The starting design is a 63-residue minibinder set against ADP-ribosyl cyclase/cyclic ADP-ribose hydrolase from Rhamnaceae, possibly just one domain of that protein.

The target sequence is MTGTESHSLKHDVFLSFRCEDTRTGFTDHLYHALHQKAIDTFRDNEGLERGEAVWPGIKMGIQESRFAIVVLSEKYATSSWCLDEVAKIVKYCNLDRRRTSIPIFYHVEPNHVRNQTGTFGEPFTVKHKDQNVDTVNKWRNALTQVADIEPHWELKQGRVIIH

The binder begins as MITVEELLRRRLRRFREARRKRRTFLLAFYFPPSSSSPDEDELAIEFVLDLVREIRREYANEQ

Modelled complex:
Amino acid sequence: MTGTESHSLKHDVFLSFRCEDTRTGFTDHLYHALHQKAIDTFRDNEGLERGEAVWPGIKMGIQESRFAIVVLSEKYATSSWCLDEVAKIVKYCNLDRRRTSIPIFYHVEPNHVRNQTGTFGEPFTVKHKDQNVDTVNKWRNALTQVADIEPHWELKQGRVIIH
Amino acid sequence: MITVEELLRRRLRRFREARRKRRTFLLAFYFPPSSSSPDEDELAIEFVLDLVREIRREYANEQ
């Protein structure tokens, strides 16, 4: 129940991102900038493979963070770990209005994320074609929710373009 | 077209309005597929950092 129970928040920010797309560039720079300003950041390392031991810690990291920054990049949705993370992030933001999600559409169209189409949606559909339908529907719903936002803004040449 | 500073001001106003009305606040930030400038990455990182700092300050002031 929202608003009546206090949760311990051990981190300011949880970072969800696809290592293959952004680990050594945008996300690393973002993490470093947050850290330099003493913003306590839990960085999801989906490339670290210890399934049962890793997932409980990641779920807790999401639960214990005030902000969730989601870097939605071209191959983000090809990772079931990333999809499980975004589904959990959306769930907690819906349950606790004091949590803030900041989706970043990094070289992907918001409409393609929302509808799982285009250059974002094709890899998602191909990768998970044999996955349980209820699981895929949960993932689709989370992607739709995280991308069903307005207004959104475009940065170009040091200026903001409002769409 | 608006400046990044004006965008920050607008997002903070919407954040405060959503909290006052007990609504979920979702903030989106969009890099178009045609964008390729490292300067745009830095600008976006600075914006996100500023936004997180300001919202965190808002939460701290409620305590």

The binder's strand pairs with the target's backbone from Ser101 to His107. Its second helix lies across the target's Phe26, Leu30, Leu34 and Phe67, while its N-terminal end rests near the target's Trp153 and Val160. Every structure and binding effect here is a computed prediction, not a measurement. Each candidate applies edits to the baseline, the best binder so far, and is compared with it.

Is Tyr59→Gln likely to hurt the interaction with the target? Yes, it is predicted to. Tyrosine lies against target Arg66 and Arg98 and hydrogen-bonds to Thr100 and the Arg98 backbone. Glutamine only grazes them, probably lacking the ring's reach and surface. The baseline stays.

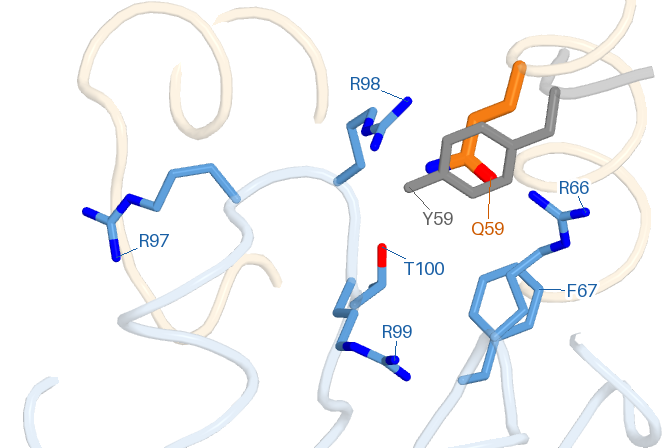
Tyr59→Gln near target Arg66, Arg98 and Thr100, with the old side chain gray, the new one orange and target residues blue. Only one of the repeated predictions is pictured each time, with dashes for its possible hydrogen bonds; the description keeps to bonds found in a majority of the models.

Do Arg22→Gly, Thr24→Gly and Ile55→Leu reduce binding? No, predicted binding increases, and this candidate becomes the baseline. Position 22 gives up a hydrogen bond to target Arg97, but Gly24 gains a backbone bond to Cys93, perhaps through glycine's flexibility. Leu55 keeps the contact with target Phe67. No edit can be credited alone.

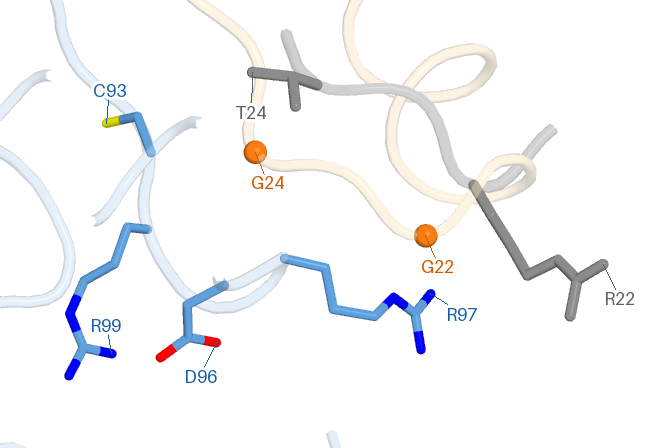
Thr24→Gly and Arg22→Gly near target Cys93 and Arg97.

Do Leu27→Phe, Tyr30→His and Leu51→Met improve binding? No, they make predicted binding worse and are dropped. Phe27 loses the backbone bond to target Ser101, which may weaken the strand pairing. His30 trades a hydrogen bond with target Glu109 for one with the Val108 backbone, while Met51 still touches Ile102.

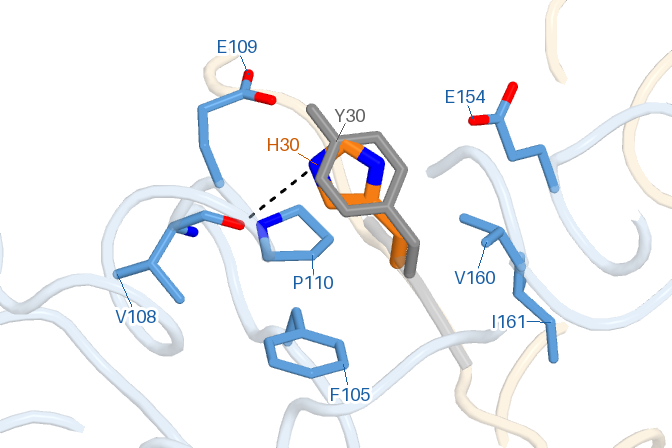
Tyr30→His near target Val108, Glu109 and Pro110.

How is the favourability of binding affected by Arg14→Gly, Leu43→Ile and Leu51→Met? It goes down in the model, so the baseline stays. Ile43 adds packing on target Leu155 and Gly158, and Met51 on Trp153. However, glycine removes the salt bridge to target Glu150 and may loosen the first helix, and N-terminal contacts also fade.

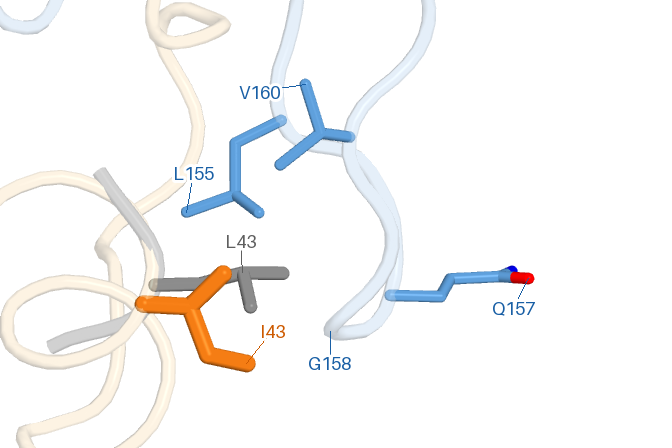
Leu43→Ile near target Leu155 and Gly158.

Could Leu27→Ile cost the binder some of its grip? Yes, the predicted grip loosens, and leucine stays. Isoleucine keeps the backbone bond to target Ser101 but exchanges Thr100 and Ile102 for Trp153, and N-terminal packing thins. Leucine's shape apparently fits better.

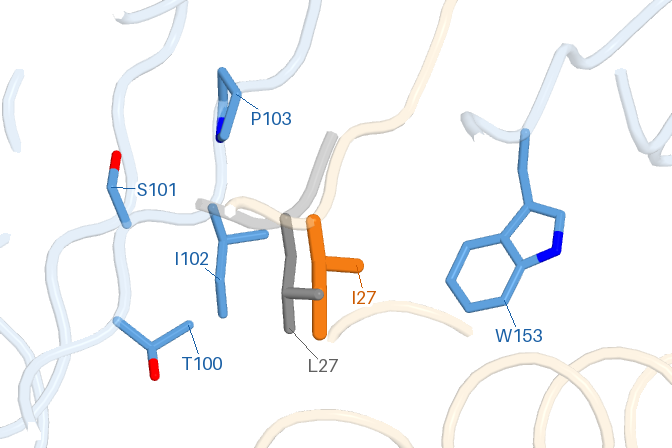
Leu27→Ile near target Thr100, Ile102 and Trp153.

Is Phe29→Val likely to hurt the interaction? No, the predicted interaction stays about the same, and the baseline is kept. Valine preserves the backbone bonds to target Pro103 and Phe105 and touches Trp153 instead of Leu155. A smaller hydrophobic residue suited to strands seems sufficient here.

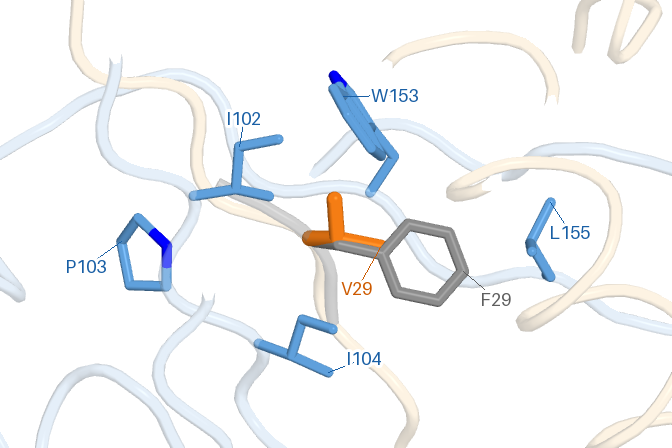
Phe29→Val near target Pro103, Trp153 and Leu155.

Do Leu7→Phe, Leu26→Trp, Tyr30→Trp and Phe31→Ile reduce binding? No, predicted binding increases, and all are carried forward. Where Leu26 met only target Cys93, tryptophan also covers Val90, Ser101, Pro103, Val146 and Ile149, a largely hydrophobic pocket. Trp30 adds backbone contacts with target Val108 and Trp153, Ile31 gains Ile104 and a backbone bond to His107, and Phe7 keeps Trp153 and Val160. Fuller packing and strand pairing plausibly share the credit.

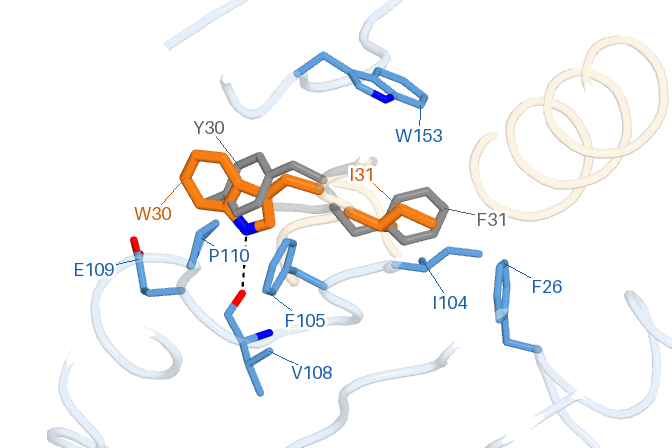
Tyr30→Trp and Phe31→Ile near target Ile104, Phe105, Val108 and Trp153.

Does Met1→Trp improve binding? No, it makes predicted binding much worse, so methionine stays. Both residues rest on target Arg159 and Ile161. Distant hydrogen bonds from binder Gly24 and Tyr59 disappear, but the local contacts don't explain so large a drop.

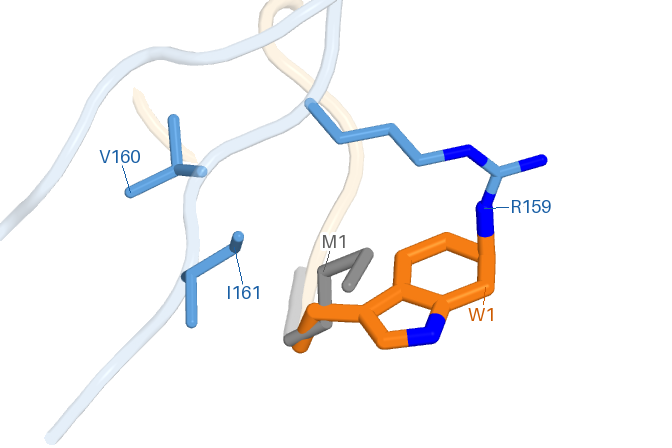
Met1→Trp near target Arg159 and Ile161.

How is the favourability of binding affected by Phe7→Met, Ala28→Met and Phe29→Arg? It falls sharply in the model, and the edits are dropped. The binder shifts: Met7 leaves target Trp153 and Val160, Met28 moves from Pro103 to Ile104, and Arg29 loses the backbone bonds to Pro103 and Phe105. A charge probably suits this hydrophobic site poorly.

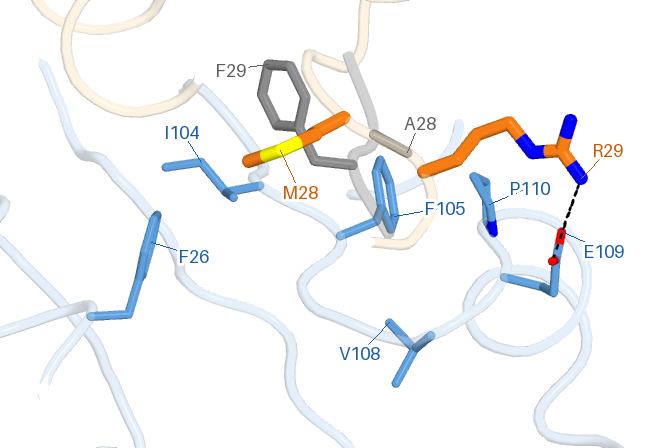
Ala28→Met and Phe29→Arg near target Ile104 and Phe105, with the old binder laid onto the new pose.

Could Phe25→Val, Phe29→Tyr, Asp41→Tyr and Tyr59→Glu cost the binder some grip? Yes, the predicted grip loosens greatly, and the baseline stays. The binder docks differently, with Tyr29 and Tyr41 against target His29. Positions 25 and 29 lose their strand pairing, position 41 loses its hydrogen bond to target Tyr106, and Glu59 makes no lasting contact. With so much moving, no single cause stands out.

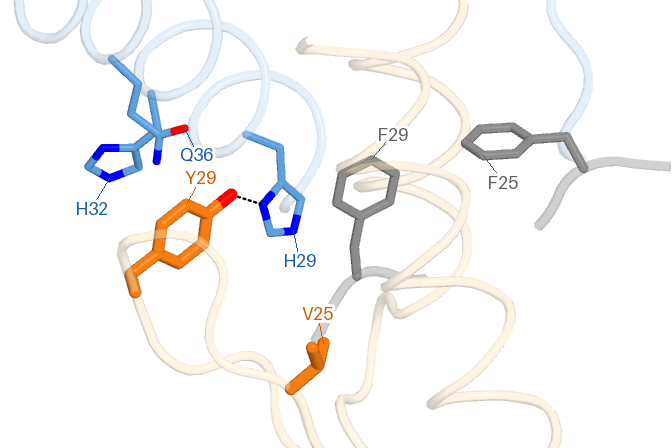
Phe29→Tyr and Phe25→Val, with target His29 and His32 drawn and the old binder laid onto the new pose.

Is Val52→Ser likely to hurt the interaction? Yes, the prediction worsens, and valine stays. Valine sits against target Ile39 and Phe67, whereas serine retains only Phe67. A small polar group probably covers this greasy patch less well.

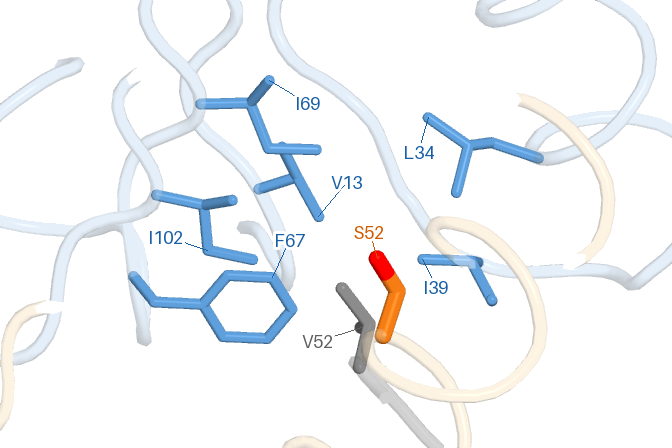
Val52→Ser near target Ile39 and Phe67.

Do Val4→Pro, Phe29→Arg, Pro33→Gly and Phe47→Leu reduce binding? Yes, predicted binding drops steeply, and none is kept. The binder shifts, and Arg29 again loses the strand bonds, adding to the suspicion against it. Pro4 leaves target Gly158 and Gly33 leaves His107, while position 47 has no lasting contact either way.

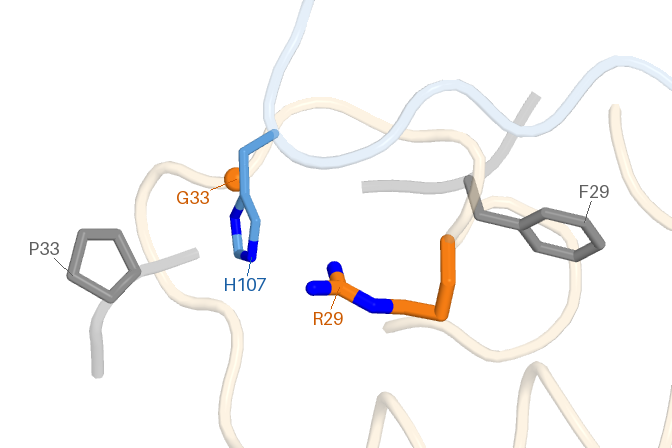
Phe29→Arg and Pro33→Gly, with target His107 drawn and the old binder laid onto the new pose.

Do Val4→Leu, Ser35→Ala, Glu40→Asp and Leu51→Phe improve binding? No, predicted binding is worse, so the baseline stays. Ala35 gains a backbone hydrogen bond to target His107, but Leu4 leaves Gly158, and positions 40 and 51 lose their faint contacts. Backbone bonds lost at binder Ile2, Gly24 and Phe25 may matter more.

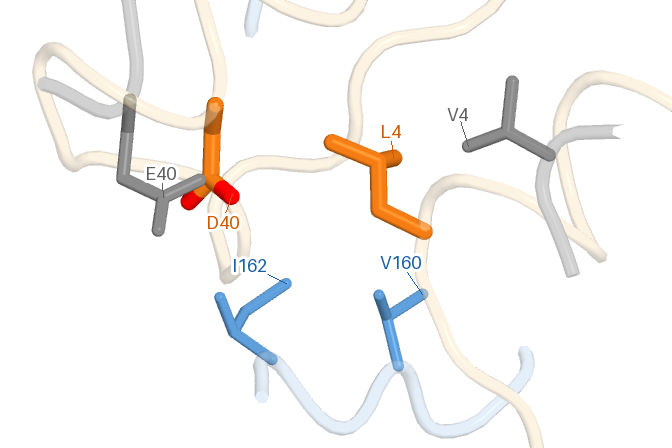
Val4→Leu and Glu40→Asp, with target Val160 and Ile162 drawn and the old binder laid onto the new pose.

How is the favourability of binding affected by Trp26→Tyr, Ile31→Tyr and Glu40→Ser? The computed favourability goes far down, and the edits are dropped. Tyr26 loses the whole pocket around target Val90 and Ile149, and Tyr31 loses Phe26, Ile104 and the His107 backbone bond. Ser40 forfeits only a faint contact. Hydroxyl groups may be unwelcome in these hydrophobic sites, though neither tyrosine is tested alone.

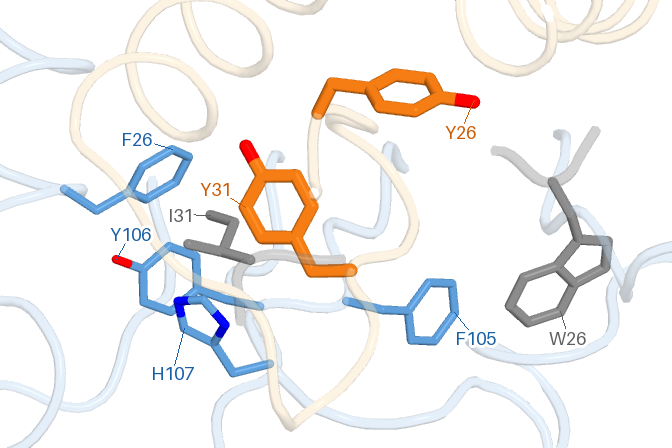
Trp26→Tyr and Ile31→Tyr, with target Phe26, Phe105 and Tyr106 drawn and the old binder laid onto the new pose.

Could Thr3→Val, Phe7→Tyr and Leu51→Lys cost the binder some grip? Yes, the predicted grip is far looser, and the baseline stays. Tyr7 moves from target Trp153 and Val160 to Ile162, Lys51 no longer brushes Ile102, and Val3 remains marginal. The binder's Met1 and Ile2 also lose contacts, suggesting that the added polarity unsettles this end.

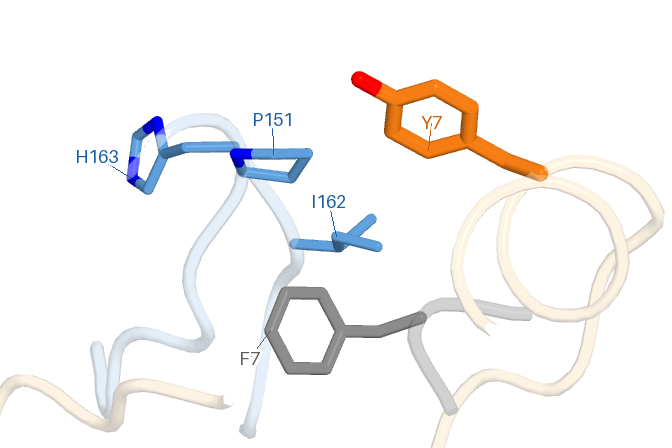
Phe7→Tyr, with target Ile162 and His163 drawn and the old binder laid onto the new pose.

Is Trp26→Phe likely to hurt the interaction? No, the predicted interaction is about unchanged, and tryptophan stays. Phenylalanine gives up target Pro103 and Val146 but holds Val90, Cys93, Ser101 and Ile149. A smaller nonpolar ring appears to be enough.

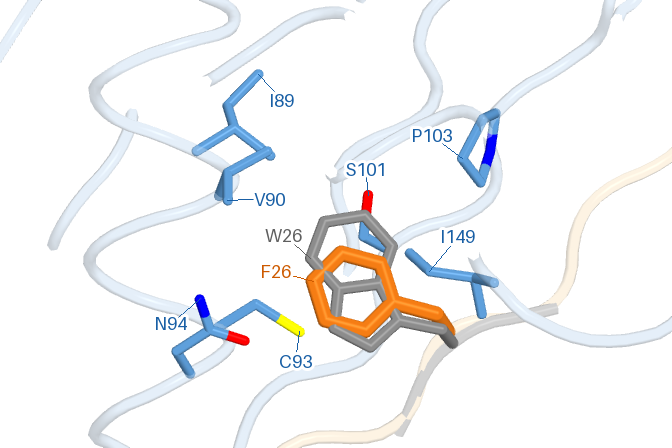
Trp26→Phe near target Val90, Cys93 and Ile149.

Do Arg19→Phe, Phe29→His, Glu40→Asn and Tyr59→Phe reduce binding? Yes, predicted binding falls greatly, and none is kept. Phe19 loses the hydrogen bond to the target's Arg97 backbone, and Phe59, lacking a hydroxyl, loses those to Arg99 and Thr100. His29 keeps its strand pairing but leaves target Ile102, while Asn40 remains peripheral. These losses may add up.

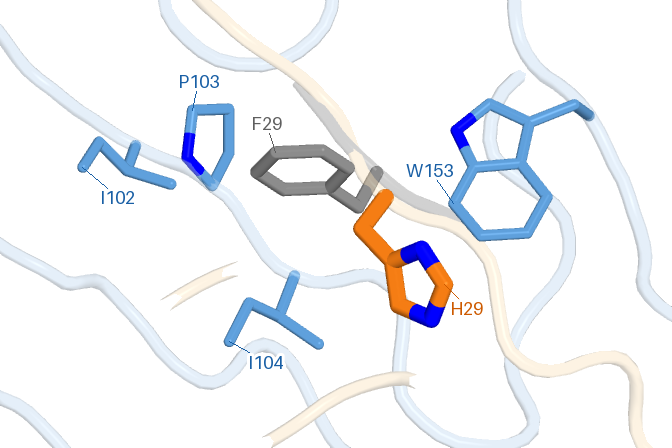
Phe29→His near target Ile102, Pro103 and Trp153.

Does Leu49→Val improve binding? Yes, predicted binding improves, and the edit is kept. Valine retains target Leu34 and Lys37 and adds Ala33, while binder Arg53 gains packing on Lys37. The shorter side chain may let the helix settle closer.

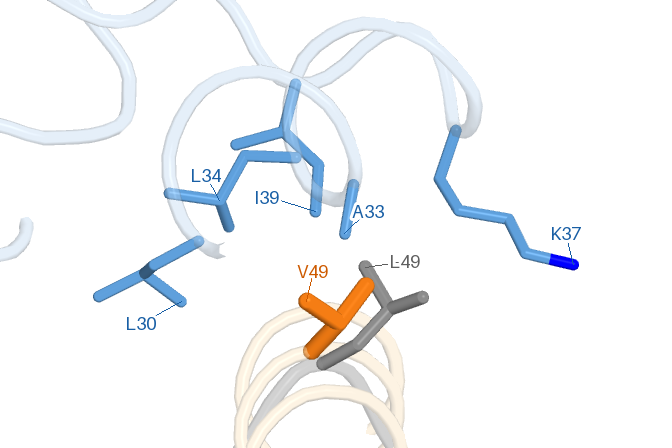
Leu49→Val near target Ala33, Leu34 and Lys37.

This candidate is the best overall, predicted to bind far better than the start, with a confidently modelled interface. It carries Leu7→Phe, Arg22→Gly, Thr24→Gly, Leu26→Trp, Tyr30→Trp, Phe31→Ile, Leu49→Val and Ile55→Leu.

Its sequence is MITVEEFLRRRLRRFREARRKGRGFWLAFWIPPSSSSPDEDELAIEFVVDLVRELRREYANEQ

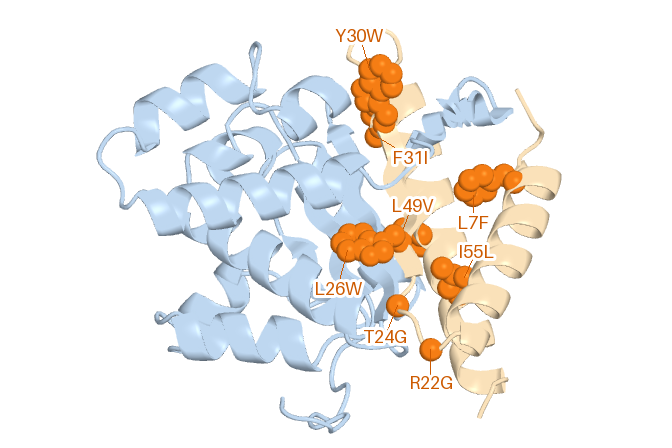
The final complex, with the target pale blue, the binder pale orange and side chains that differ from the start as orange spheres.

For this target, the predictions favour a binder strand, positions 25 to 31, paired with the target's backbone from Arg99 to His107. They favour tryptophan or phenylalanine at 26 for the pocket around target Val90 and Ile149, leucine at 27, and phenylalanine or valine at 29. Trp30 and Ile31 do well as part of a group of edits, as does Phe7 against target Trp153 and Val160.

Along the second helix, the predictions favour compact hydrophobic residues, with valine at 49 and 52, and a tyrosine at 59 that both packs and hydrogen-bonds near target Thr100. Tried alone, Trp1, Ile27, Ser52 and Gln59 each weaken predicted binding. Polar or charged replacements at 7, 26 and 29 also look worth avoiding, though that evidence comes only from combined edits.